Biochemist: The target is a DUF7344 domain-containing protein from unclassified Halobacteriales, possibly a single domain of it: MVDSPGDSEPDEIANAVFRALSNTERRYVLYYLRARRAVDVDELATVVAGWLGARESDQGIVDPEDRKRVRIRLYHDHLPRLADEGFVRYDRERVEVELEPVPETLDTVLDLSLQHERDATVGYDPGPNAGR

The starting binder is a nanobody: EVQLQASGGGLVQAGGSLRLSCAASRSIDEFIEMGWYRQAPGKQRELVASINLYGTTTYPDSVKGRFAISRDNAENTVYLQMNSLKPEDTAVYYCNTRLFGRGQFWGQGTQVTVSS

Here is the predicted structure of the unmutated complex.
């Protein structure tokens, strides 16, 4: 590393937030960690793969190979990237991840983005016949 | 497939309280939202309480301050505590859950009747 040339700074928090949130799997990671704070990567992969499958499912089944691919991307890409931005602490030896204390900006955007993604999917399933 | 079992309804005098329960067949940690709705005869089903993945709750003005939703992840159960009940709260109450994509899932209703 070049002698720590500080090129990240006070206004970079917003950029880091938007970089983190530009990928669906990273958004799902942050939603779950905000709710649970700390989890192992296998649990996280299961949840993220299930949430992706719920969006896509004509078949209703999450393929174990899809979960494996999610786990690989979490371990080698998403979690390191979130850790580099300071949003998670990623223990590669224990294969665990924990949400760091995050700026209020991230909390606010996670509230809005979860609501947005909820609303975008509400009409996808034609609604319940449970009007009983 | 998600199955929800709602219970706890009944007859109660005005001013009284009831607690409704909704037990889920899967871990409730994975739902992005759970809620309670009610439907009185001749009326449309309306939301009375919801709780999202983060624990944030929402209530319409008609029940705010009287009803409280909560969840117990260890029991896979969501609760609706209803206090200061009024005759106009009489309805069939339904719980529901949501996932991303395809999903709302509904339980069978439980009748709440509030006598004056």

How does it sit?

Structural biologist: Numbering each chain sequentially, binder Leu53 and Tyr54 in CDR2 and Phe100 in CDR3 cover a helical patch around target Tyr31, Trp51 and Leu114. In CDR1, Asp29 and Glu33 form salt bridges with target Arg36 and Arg118, respectively. All structures and binding effects here are computed, not measured.

Biochemist: What does round one's Leu99Phe/Arg102Gly/Gly103Tyr/Gln104Ser do in CDR3?

Structural biologist: It is expected to reduce affinity, so the start remains the current lead. Phe99 meets target Ala54 as leucine did, but Arg102's salt bridge to target Asp58 disappears and the binder shifts. Tyr103 and Ser104 only graze the target, probably offering little compensation.

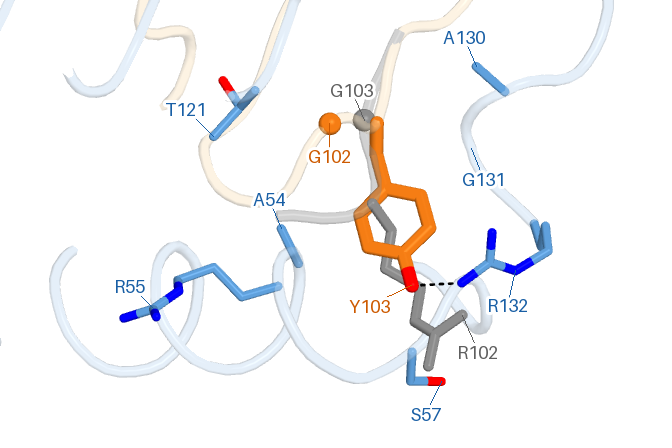
Arg102Gly/Gly103Tyr near target Ala54, Arg55 and Thr121, with the old binder overlaid on the new pose (old side chains gray, new orange, target blue). In every panel, a dashed line is a polar contact in that particular model; the description keeps to bonds found in a majority of the models.

Biochemist: And Glu30Ile, in CDR1?

Structural biologist: Predicted affinity is higher, making this the current lead. Residue 30 keeps its backbone hydrogen bond to target Trp51 and now rests against target Val47, a plausible hydrophobic match. Binder Tyr94 and Trp106 also reach target Pro128 and Gly127.

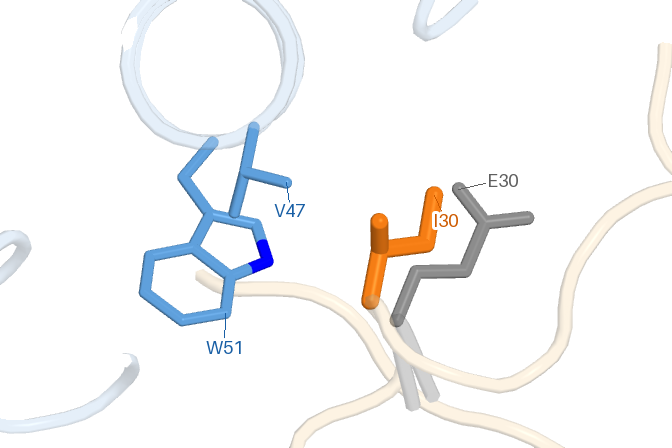
Glu30Ile beside target Val47 and Trp51.

Biochemist: What about Ile30Val/Arg98Phe/Gly101Asp?

Structural biologist: Together they are expected to help, and all carry forward. Val30 preserves isoleucine's contacts, while Asp101 only skims the target. In CDR3, Phe98 lies against target Arg118 and Val122, where arginine made little contact. The binder shifts, and its Arg26 and Arg102 form salt bridges with target Glu56, so the credit could be shared.

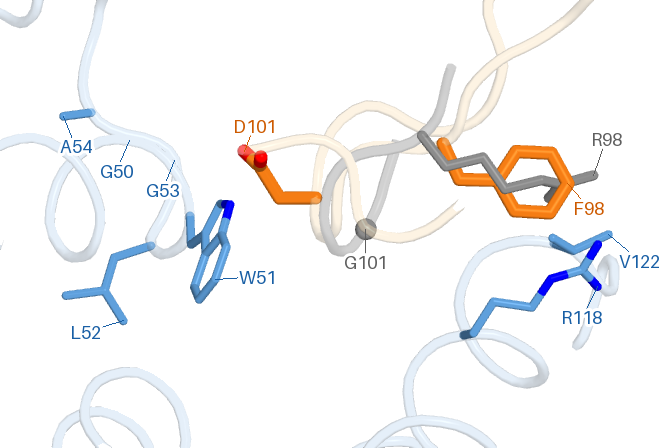
Arg98Phe/Gly101Asp with target Trp51, Gly53, Arg118 and Val122.

Biochemist: How does Val30Glu/Thr57Ile/Phe98Arg fare?

Structural biologist: Predicted affinity is far lower. Glu30 gives up target Val47, Arg98 approaches the like charges of target Arg118 and Arg132, and the shifted binder loses its bridges to target Glu56. CDR2 residue 57 has no lasting contact either way.

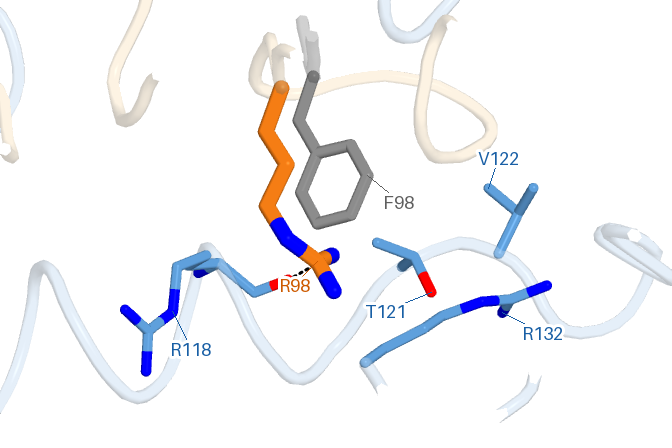
Phe98Arg near target Arg118, Val122 and Arg132.

Biochemist: And Phe98Arg alone?

Structural biologist: That swap is predicted to impair binding. It loses contact with target Val122 and puts a positive charge beside target Arg118, suggesting that a nonpolar side chain suits this spot better.

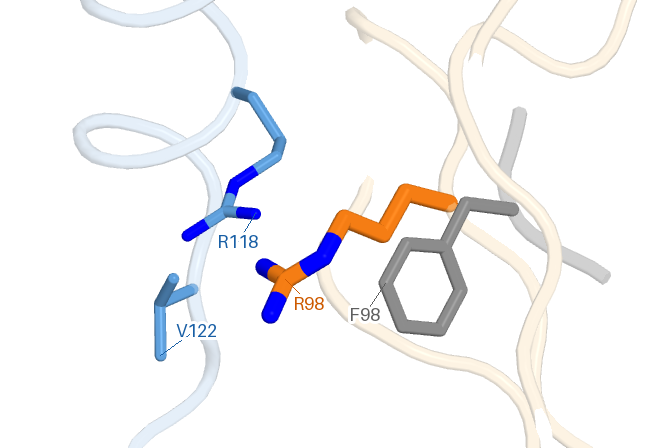
Phe98Arg beside target Arg118 and Val122.

Biochemist: What happens with Asn96Trp, in CDR3?

Structural biologist: It is expected to hurt. Tryptophan reaches target Val122, whereas asparagine had no consistent partner, but binder Tyr54 loses its packing and hydrogen bond with target Leu110. That distant loss may outweigh the gain.

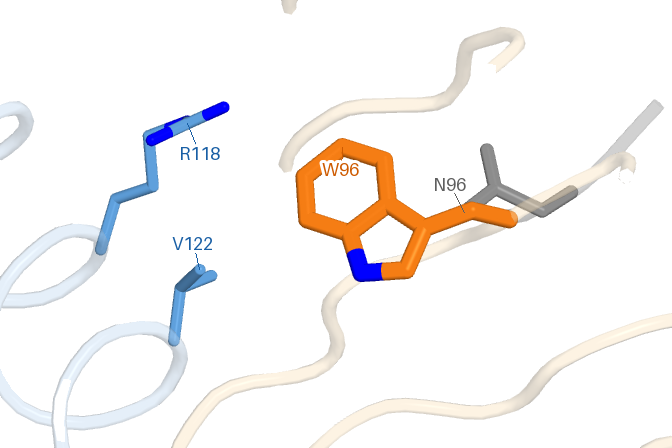
Asn96Trp near target Arg118 and Val122.

Biochemist: Round seven is Leu53Ile. What follows?

Structural biologist: A large drop in predicted affinity. Isoleucine retains target Ala35 and Trp51 but loses Tyr31 and Leu114, and binder Tyr54 again leaves target Leu110. Branching closer to the backbone probably fits this patch poorly.

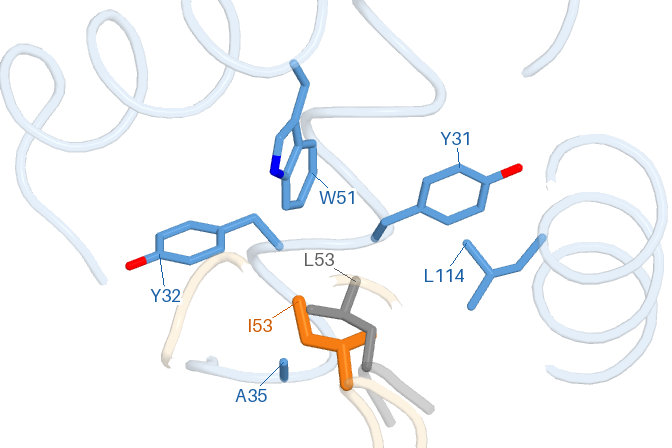
Leu53Ile among target Tyr31, Ala35, Trp51 and Leu114.

Biochemist: And Arg26Asn/Asp29Arg/Ile32Leu/Leu99Val, mostly in CDR1?

Structural biologist: The set is expected to reduce affinity sharply. Positions 26 and 29 lose their salt bridges to target Glu56 and Arg36, with Arg29 turning to target Gly60. Leu32 keeps target Leu114 but loses Trp51 and Arg118. Val99 gains target Ala54, yet in the shifted pose binder Tyr54 leaves target Tyr31 and Leu110. No single swap can be blamed.

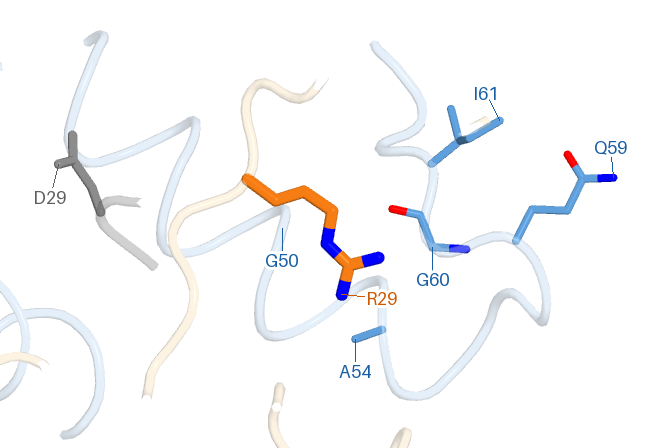
Asp29Arg near target Gln59, Gly60 and Ile61, with the old binder overlaid on the new pose.

Biochemist: What about Leu53Trp?

Structural biologist: It is predicted to impair binding severely. No reliable bound arrangement emerges, so I can only infer that tryptophan is too bulky for leucine's place among target Tyr31, Ala35 and Trp51.

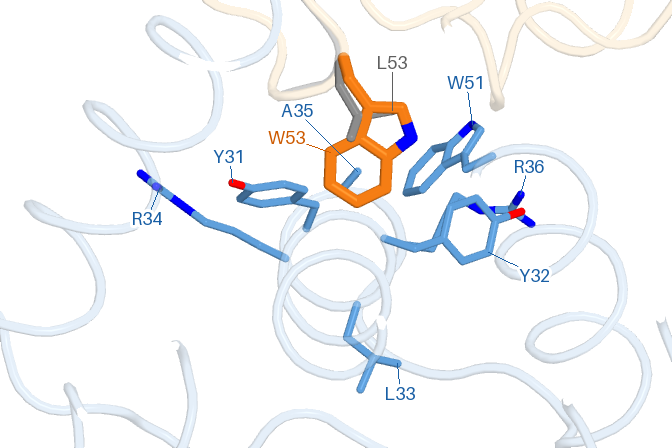
Leu53Trp overlaid on the earlier pose, near target Tyr31, Ala35 and Trp51.

Biochemist: And Val30Ile/Tyr54Asp/Phe100Pro?

Structural biologist: Predicted affinity is much lower. Ile30 adds packing against target Trp51, but Asp54 trades all of tyrosine's contacts for target Ala35, and Pro100 loses target Leu114 and Glu117. The binder shifts, breaking bridges to target Arg36 and Glu56. Removing both aromatic rings probably hollows out the interface.

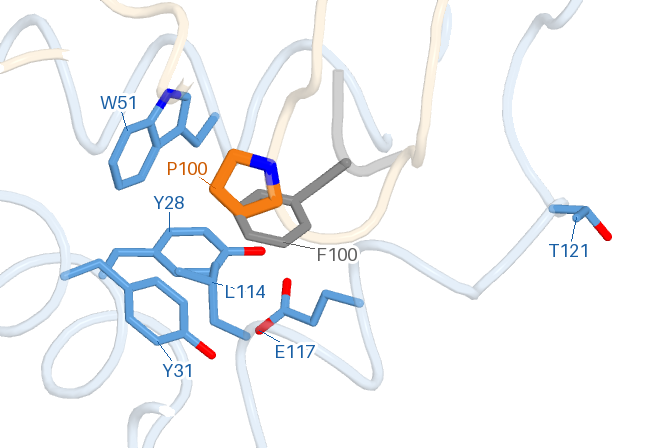
Phe100Pro among target Tyr28, Tyr31, Trp51, Leu114 and Glu117.

Biochemist: What does Asp29Tyr do?

Structural biologist: It is expected to reduce affinity. Tyrosine leans against target Arg36 but cannot replace aspartate's charge pairing, and binder Val30 loses target Val47. Either loss could matter.

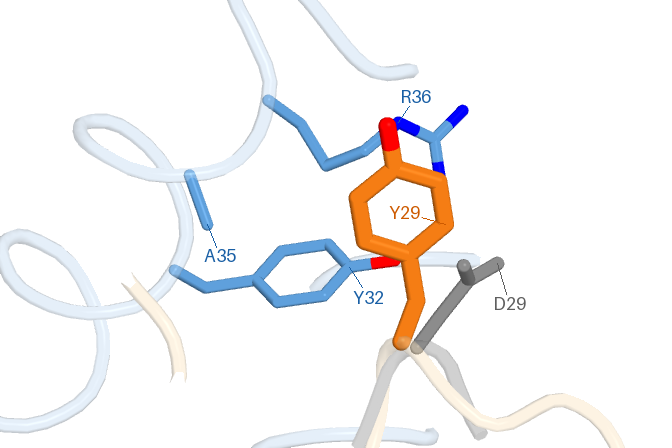
Asp29Tyr near target Tyr32, Ala35 and Arg36.

Biochemist: And Asn52Val, in CDR2?

Structural biologist: That is expected to hurt greatly. Asparagine only brushes target Leu114, yet the variant cannot be placed with confidence. The contacts do not explain why.

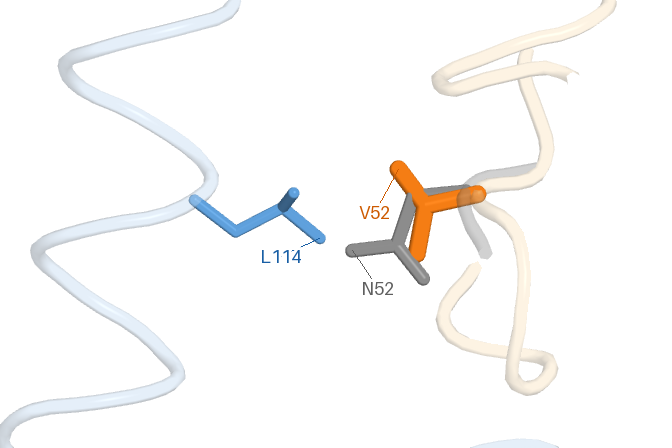
Asn52Val overlaid on the earlier pose, near target Leu114.

Biochemist: How about Asn52Leu?

Structural biologist: Predicted affinity is again far below the current lead's, with no dependable placement. Perhaps asparagine's polar amide shapes the loop carrying binder Leu53 and Tyr54 in a way neither hydrophobic replacement can.

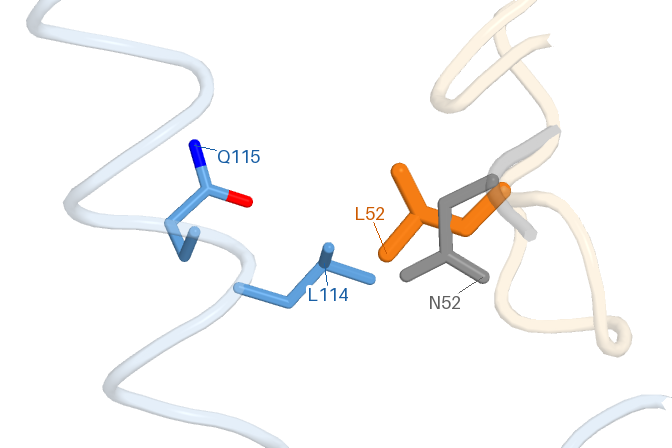
Asn52Leu overlaid on the earlier pose, near target Leu114 and Gln115.

Biochemist: What comes of Asp29Gln/Val30Ile/Asn96Trp/Phe98Val?

Structural biologist: This round is expected to enhance affinity and gives the current lead. Gln29 replaces the salt bridge to target Arg36 with a hydrogen bond and packing, while Ile30 keeps valine's contacts. Trp96 now lies against target Arg118, which residue 98 leaves as valine settles against target Thr121 and Val122. Since Asn96Trp alone is expected to hurt, the smaller Val98 may make room for it, though no variant isolates that pairing.

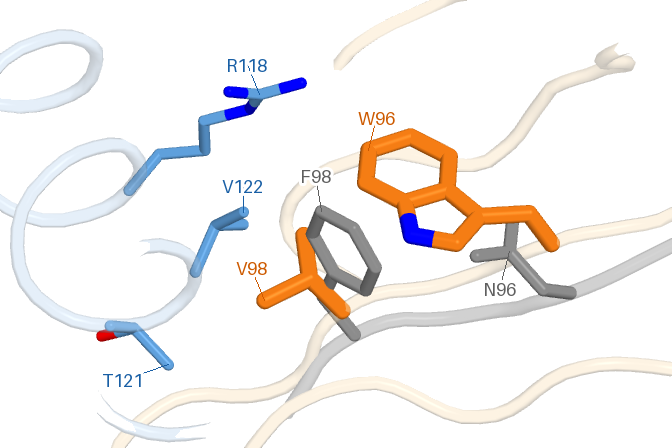
Asn96Trp/Phe98Val with target Arg118, Thr121 and Val122.

Biochemist: And Asp101Gly, in CDR3?

Structural biologist: Restoring glycine is predicted to improve binding, and it is kept. Aspartate rested against target Leu52 and Gly53; glycine instead makes a backbone-to-backbone hydrogen bond with target Trp51. Binder Arg102 gains a hydrogen bond to target Gly53's backbone, and binder Ile32 meets target Trp51. Glycine's flexibility probably lets the loop settle closer.

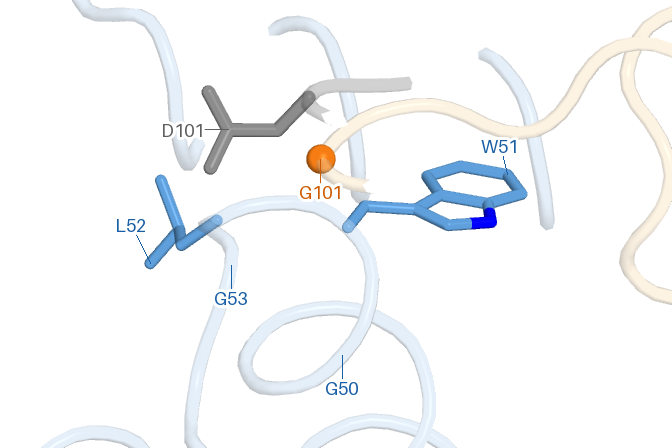
Asp101Gly beside target Trp51, Leu52 and Gly53.

Biochemist: What about Leu53Tyr/Phe100Trp/Gly103Asp?

Structural biologist: Predicted affinity is far lower, and the placement is too uncertain to read contacts. Gly103 only grazed the target, but Leu53 and Phe100 both sat against target Tyr31 and Trp51, where larger side chains may crowd the fit.

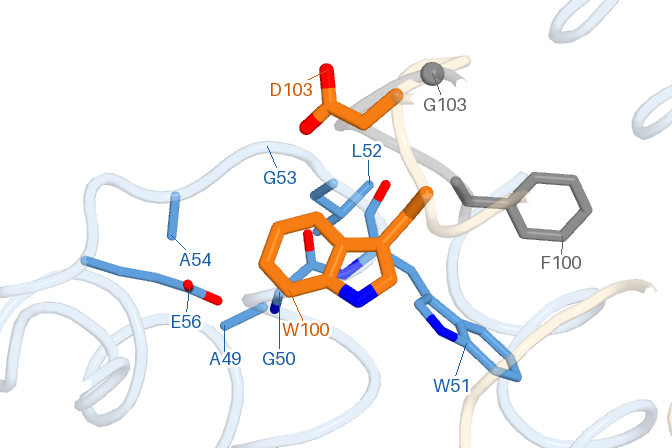
Phe100Trp/Gly103Asp overlaid on the earlier pose, near target Trp51, Ala54 and Glu56.

Biochemist: And Arg102Ile?

Structural biologist: It is expected to hurt badly. Arginine pairs with target Glu56 and hydrogen-bonds to the backbone of target Gly53 and Ala54. Isoleucine holds no lasting contact, presumably because it lacks the reach, charge and side-chain donors.

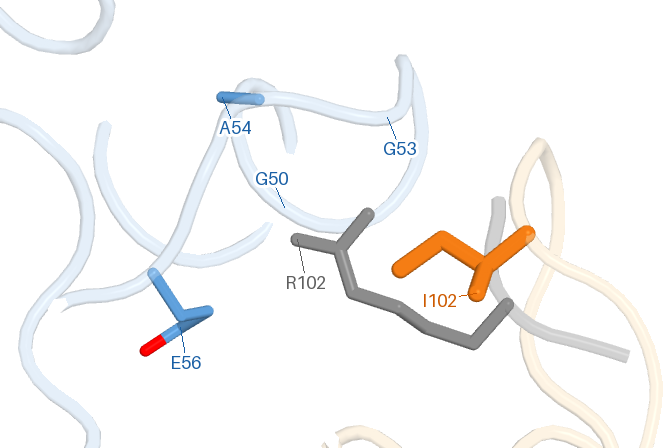
Arg102Ile near target Gly53, Ala54 and Glu56.

Biochemist: Which design is best overall?

Structural biologist: The one from round fifteen, with predicted affinity far above the start's and a confidently modeled interface. It carries Asp29Gln/Glu30Ile/Asn96Trp/Arg98Val: EVQLQASGGGLVQAGGSLRLSCAASRSIQIFIEMGWYRQAPGKQRELVASINLYGTTTYPDSVKGRFAISRDNAENTVYLQMNSLKPEDTAVYYCWTVLFGRGQFWGQGTQVTVSS

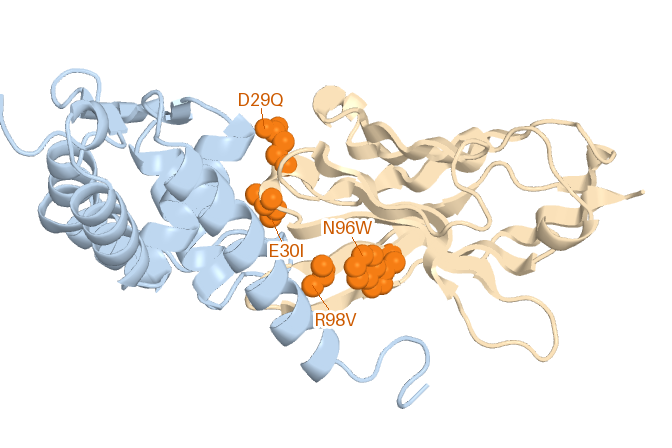
The final complex, target pale blue and binder pale orange, with side chains differing from the start as orange spheres.

Biochemist: What does this target want from a binder?

Structural biologist: The predictions favor a closely fitted core of binder Leu53, Tyr54 and Phe100 on the patch around target Tyr31, Trp51 and Leu114, with Tyr54 hydrogen-bonded to target Leu110's backbone and binder Asn52 retained. Around it, they favor a branched hydrophobic residue at 30 for target Val47, a hydrogen-bond acceptor at 29 for target Arg36, and Trp96 with Val98 along target Arg118 and Val122. Flexible Gly101 and positive Arg102 suit the target's stretch from Trp51 to Glu56. In the binder, they argue against reshaping or enlarging Leu53, putting valine or leucine at 52, removing both core aromatics, placing arginine at 98, or giving up Arg102.